# Designing an antibody Fv against ribosomal protein bS20

The target is bacterial small ribosomal subunit protein bS20: MPHIPVHPSAEKRHRQSEKRYAHNHAIKSRAHTAVKQALEAIGGTDRAAAELAMREAEKVLSKAASKGTIPRNTVSRRISRIAIRFHKAHGAAEA

The starting Fv, numbered sequentially along each chain: VH: QVQLQQSGAELVRPGTSVKVSCKASGYTNTSFFMEWIKQRPGQGLEWIGVIYLSEGDKNYNEKFRVKATLTADKSSSTAYMQLSSLTSDDSAVYFCARDKFEYWGQGTLVTVSA VL: DIVMTQAAPSVPVTPGESVSISCRSSKSLLDDDGDNHLFWFLQRPGQSPQVLIYRASKRASGVPDRFSGSGSGTAFTLRISRVEAEDVGVYYCMQGMENPLTFGSGTRLEIK

A model of the two together, with the target as the first chain:
Amino acid sequence: MPHIPVHPSAEKRHRQSEKRYAHNHAIKSRAHTAVKQALEAIGGTDRAAAELAMREAEKVLSKAASKGTIPRNTVSRRISRIAIRFHKAHGAAEA
Amino acid sequence: QVQLQQSGAELVRPGTSVKVSCKASGYTNTSFFMEWIKQRPGQGLEWIGVIYLSEGDKNYNEKFRVKATLTADKSSSTAYMQLSSLTSDDSAVYFCARDKFEYWGQGTLVTVSA
Amino acid sequence: DIVMTQAAPSVPVTPGESVSISCRSSKSLLDDDGDNHLFWFLQRPGQSPQVLIYRASKRASGVPDRFSGSGSGTAFTLRISRVEAEDVGVYYCMQGMENPLTFGSGTRLEIK
């Protein structure tokens, strides 16, 4: 009778899959939060705070794209949208 | 205008290592990521991985996790890919690309010959 | 990994005619926002790949309007109208939905 060994690698792969799912969710949640915070700061009157929040959103979104948790085109579009809103609110001070 | 300039062709022996560079120029922002792609002669395209130059974060295609090492020099806006333990299967043109694949380097031919 | 399938390895075309190139993905590329994360590239002989289409249907900067992309979910088409000699090369689809990014095997456009 040939042996039927338990497949420890199957259990390991399952645990690793659960960790990847949780990690990806955290990345998406952090990206969502960073975008929200950037838009809120842009809506305020403090240009320096808005710029810092916008750069943080760009950083978080770019990391999400590199890890593959948010598609590259989506990240690029969201960064561009944030930058356009920042410029409208704070960067277009007419001389 | 963004330009990606890659290092020159390499003719190397099996079992050695090679390091390909990709220098970005034409803008001042270093917050971007660089994709690396392999194309064997007469064959299709394979994604190797990506590096976020600002912080050095990287992600690999599992097929290349042991073979390739991605690094970056933020101050010179240059990304690097090192290929280790070279075999004839590593003979290919290697490309860098960025900005949703809108900009591509010219490619670096690596030839692994006994 | 998402498998990208281009069933036709080559497509012959007469200059001035139109041609369509097909691509299928093993998993939907349509996100919750209604965007399809599919790219089309052209690689002319001896050159680096050049992006033609992103988000399944959007032309990249400088790409003539005779190139158009269509499709959604798992089935996509690149249409080239009024084919010119400079269109000769290999056309690749690629999914941008998740890592690892994956390419189709390519479809060679040949002038007959």

Every structure and binding effect here is computed rather than measured.

## CDR-H3 and the target's N73

The first design changes K to R at position H:100 (H: and L: mark the binder's heavy and light chains; target residues have no prefix). Benchmarked against the starting Fv, it ranks lower for predicted binding. H:K100 rests against N73 and S76, whereas the arginine cannot be placed reliably. Its broader tip may fit poorly, and the starting Fv remains the current lead.

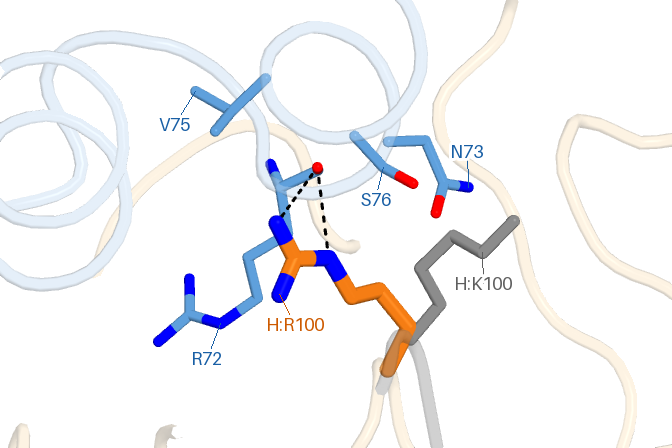
K to R at position H:100 near R72, N73, V75 and S76, with the old side chain gray, the new one orange and target residues blue. Only one of the repeated predictions is pictured each time, with dashes for its possible hydrogen bonds; the text counts only contacts that most of the models share.

## CDR-L1 and CDR-L2

Taken alone, H to Q at position L:37 is predicted to bind the target more tightly than the current lead. Glutamine keeps histidine's contact with P71 and adds a hydrogen bond to T74, probably because its flexible amide reaches a partner the ring cannot. The change is carried forward.

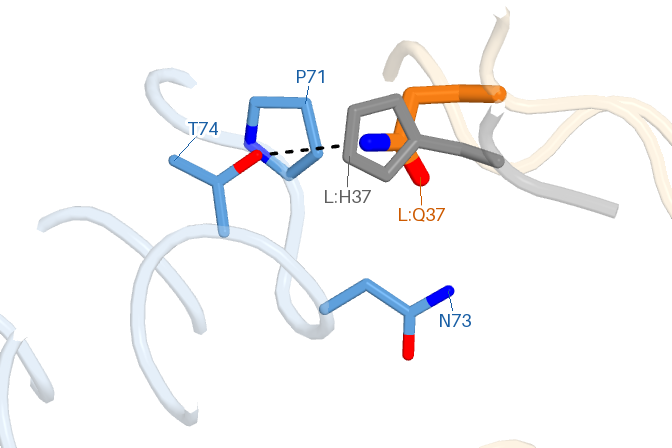
H to Q at position L:37, near P71, N73 and T74.

With D to S at position L:33, predicted affinity drops sharply. In the current lead, the aspartate forms salt bridges with R77 and R78. Serine has no dependable pose, and losing the charge beside these arginines is the likely cost.

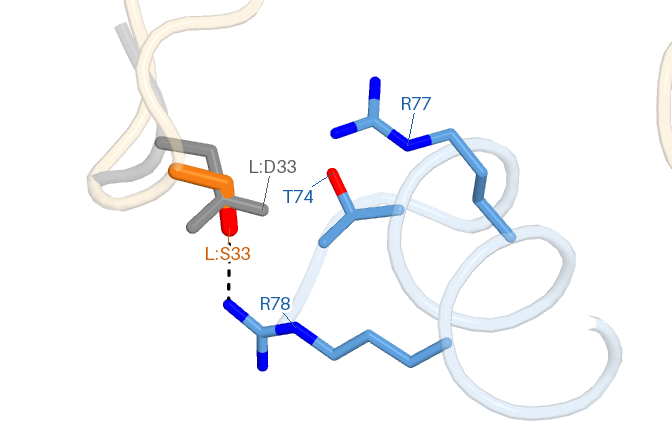
D to S at position L:33, near T74, R77 and R78.

As for D to Y at position L:32, modelled binding gets much worse. The aspartate pairs with K28, a salt bridge that a neutral ring cannot make. Tyrosine's placement is uncertain, so lost charge and added bulk are both possible causes.

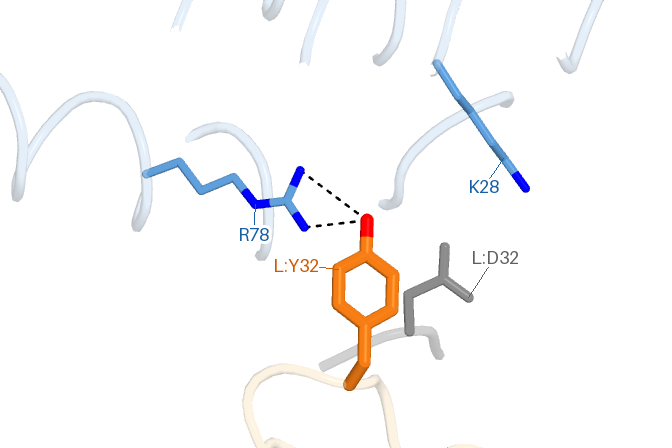
D to Y at position L:32, near K28 and R78.

Against the current lead, F to K at position L:39 ranks lower for predicted binding. The contacts do not explain this: phenylalanine has no lasting contact with the target, and lysine's position is unresolved.

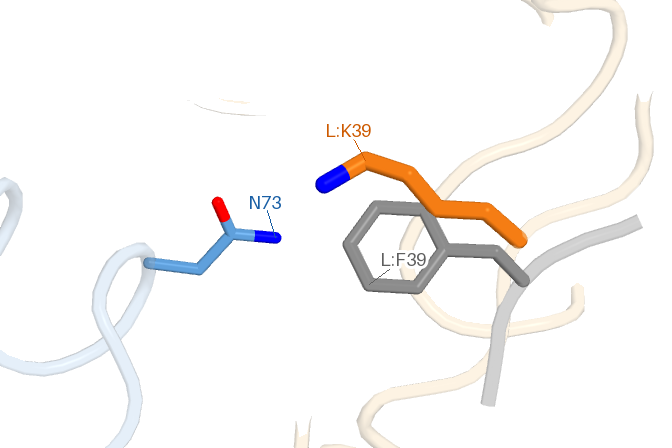
F to K at position L:39, near N73.

On its own, R to Y at position L:55 is expected to loosen binding. The arginine lies near the like-charged R77, so removing it might have relieved repulsion. Tyrosine cannot be placed with confidence, however, and the loss remains unexplained.

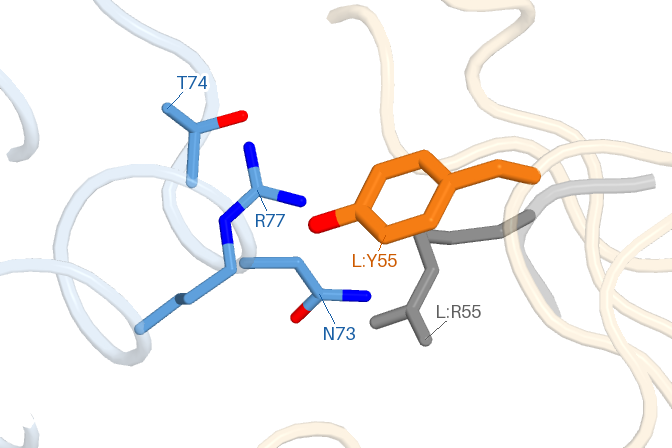
R to Y at position L:55, near N73, T74 and R77.

## Around the target's R72

Under E to D at position H:35, computed affinity holds roughly steady. The shorter acid keeps the salt bridge to R72 but no longer lies against it. The H:D99 backbone gains a hydrogen bond to R72, while H:V50 loses contact with R72, and H:S31 and H:Y52 lose hydrogen bonds to E58. The retained charge may be what matters most. The current lead keeps glutamate.

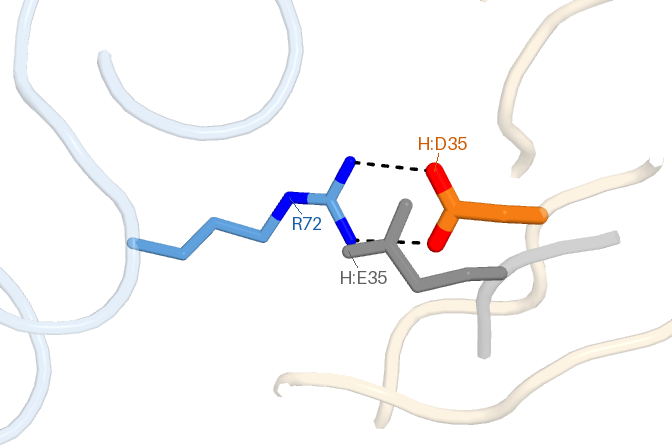
E to D at position H:35, near R72.

Turning to N to W at position L:99, predicted binding gets far worse. The asparagine hydrogen-bonds to R72 and the S66 backbone while resting on G68. Tryptophan has no reliable pose and is probably too large to sit so near the target's main chain.

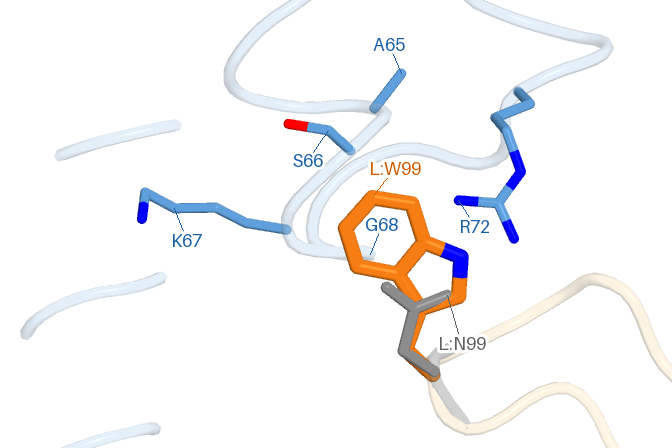
N to W at position L:99, overlaid on the earlier pose, near S66, G68 and R72.

## CDR-H2 and CDR-L3

Compared with the current lead, E to L at position H:55 ranks far higher for predicted binding. Glutamate only grazes K59, whereas leucine nestles against E58 and K59. H:Y52 gains contact with E58 and I79, and H:S54 gains a hydrogen bond to E58, although L:D31 loses its bond to T74. Leucine plausibly removes repulsion from E58 while covering the nonpolar stems of the charged side chains. This design becomes the current lead.

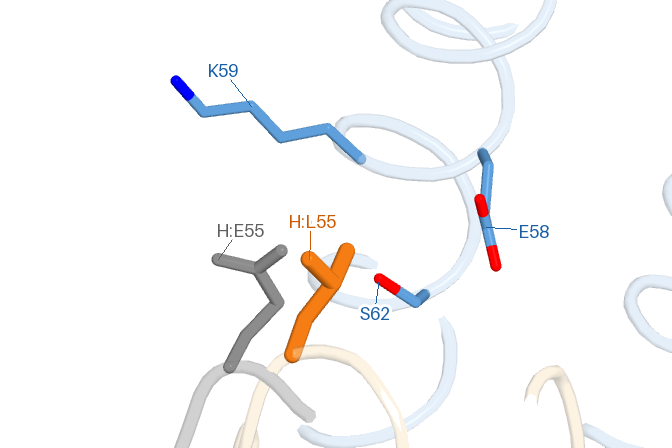
E to L at position H:55, near E58, K59 and S62.

By itself, N to H at position L:99 is expected to weaken binding greatly. Histidine is smaller than tryptophan and can hydrogen-bond, yet its placement is also uncertain. The bonds to R72 and the S66 backbone seem to depend on asparagine's particular geometry.

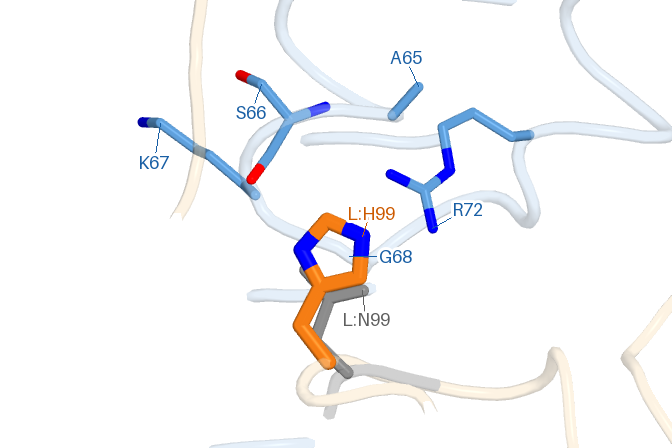
N to H at position L:99, near S66, G68 and R72.

With G to M at position L:96, modelled affinity falls steeply. Glycine merely brushes P71, while methionine presses against R72 and N73. Added contact does not itself explain the loss; a side chain here may crowd the site or strain a loop shape that glycine allows.

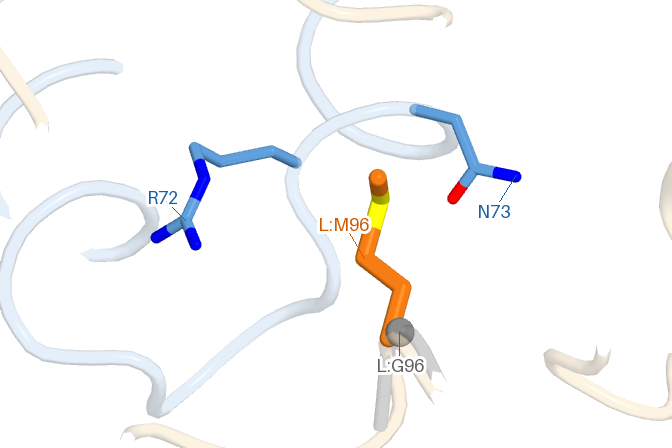
G to M at position L:96, near R72 and N73.

When it comes to L to A at position H:55, predicted binding gets much worse. Alanine gives up leucine's packing on E58 and K59. Also lost are the H:Y52 contact with I79 and the hydrogen bonds from H:S54 to E58 and H:D57 to S62. Since alanine is also uncharged, leucine's advantage probably depends on its nonpolar bulk.

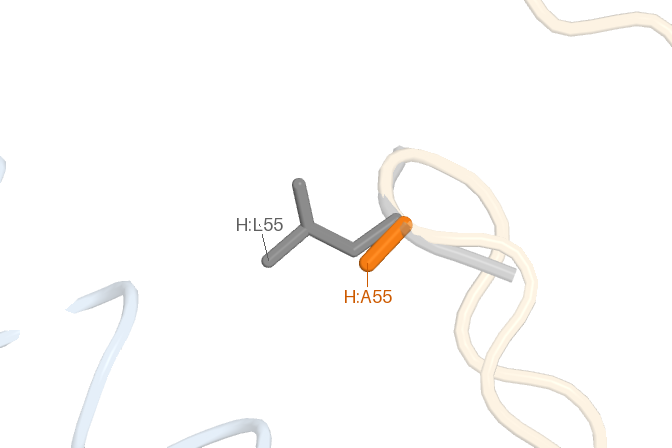
L to A at position H:55, with the old binder overlaid on the new pose and no target residue close enough to draw.

## Across the heavy and light chain loops

The next design combines L to E at position H:55 with D to W at position L:33, and ranks far below the current lead for predicted binding. It replaces both the leucine lying against E58 and K59 and the aspartate paired with R78, and neither new residue can be placed reliably. Earlier designs suggest that both changes hurt, but their shares cannot be separated.

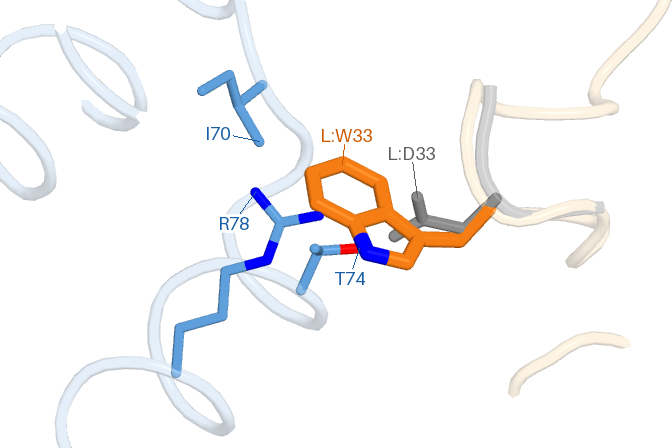
D to W at position L:33, overlaid on the earlier pose, near I70, T74 and R78.

Taken alone, L to F at position L:101 is predicted to loosen binding. Both side chains touch R72, and H:N59 even gains a hydrogen bond to the S66 backbone. The contacts offer no clear cause, though the rigid ring may fit less comfortably.

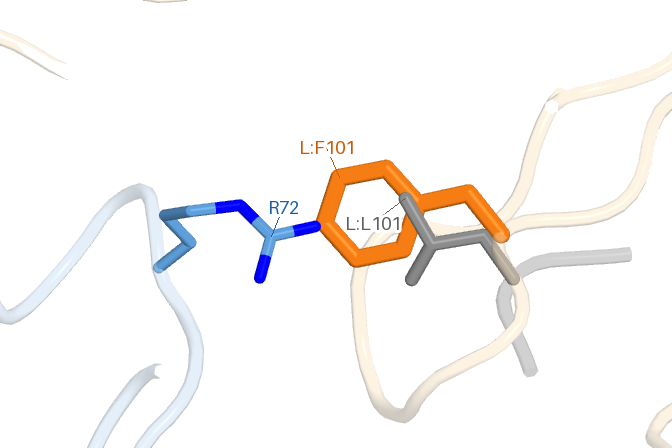
L to F at position L:101, near R72.

Under K to N at position H:100 together with M to L at position L:97, predicted affinity goes up. Asparagine keeps lysine's contact with N73 and adds a hydrogen bond to it. At L:97, methionine skims G68 and P71, and leucine only G68. Elsewhere, L:D35 loses its salt bridge to R77. A neutral amide may suit this basic surface, but neither change is tested alone, so neither can take the credit. Both are kept.

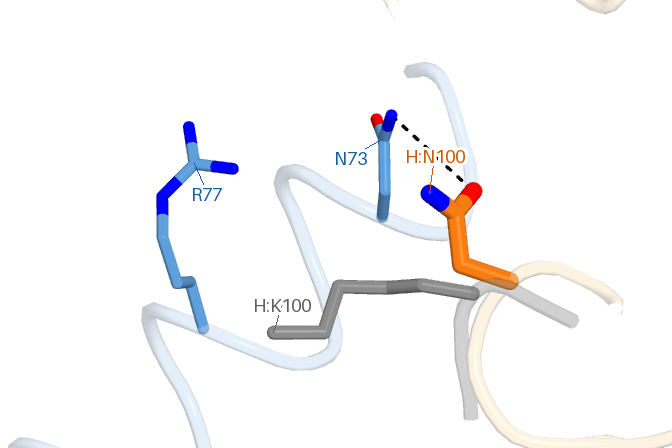
K to N at position H:100, near N73 and R77.

## The whole interface

The best design carries H:L55, H:N100, L:Q37 and L:L97, and ranks far above the starting Fv for predicted binding, with a confidently modelled interface.

Its sequence is: VH: QVQLQQSGAELVRPGTSVKVSCKASGYTNTSFFMEWIKQRPGQGLEWIGVIYLSLGDKNYNEKFRVKATLTADKSSSTAYMQLSSLTSDDSAVYFCARDNFEYWGQGTLVTVSA VL: DIVMTQAAPSVPVTPGESVSISCRSSKSLLDDDGDNQLFWFLQRPGQSPQVLIYRASKRASGVPDRFSGSGSGTAFTLRISRVEAEDVGVYYCMQGLENPLTFGSGTRLEIK

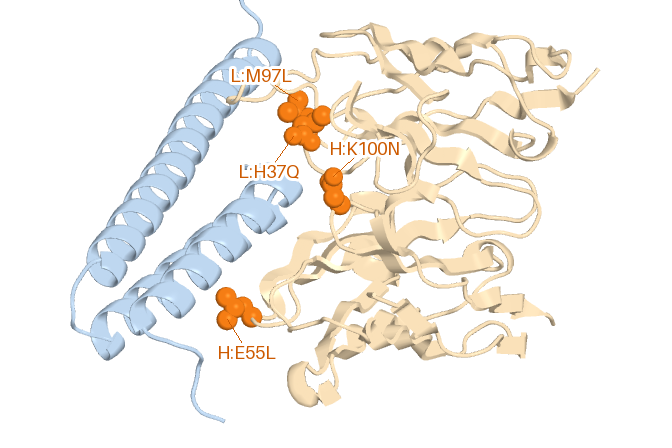
The final complex, with the target pale blue, the binder pale orange and side chains that differ from the start as orange spheres.

The predictions favor a binder that meets this basic target with well-placed acids: L:D32 for K28, L:D33 for R78, and either E or D at H:35 for R72. Beside E58 and K59 they favor a sizeable nonpolar side chain at H:55, with leucine well ahead of glutamate or alanine. The aromatic H:F33 and H:Y52 supply further packing against the helices.

Amides are favored at the polar contacts: L:N99 for R72 and the S66 backbone, L:Q37 for T74 or, in the final design, N73, and possibly H:N100 for N73.

The predictions argue against removing the acids at L:32 and L:33, lengthening H:100 to arginine, or adding bulk around R72 at L:96, L:99 and L:101. They also favor keeping L:F39 and L:R55, although neither shows a clearly helpful contact in the final complex.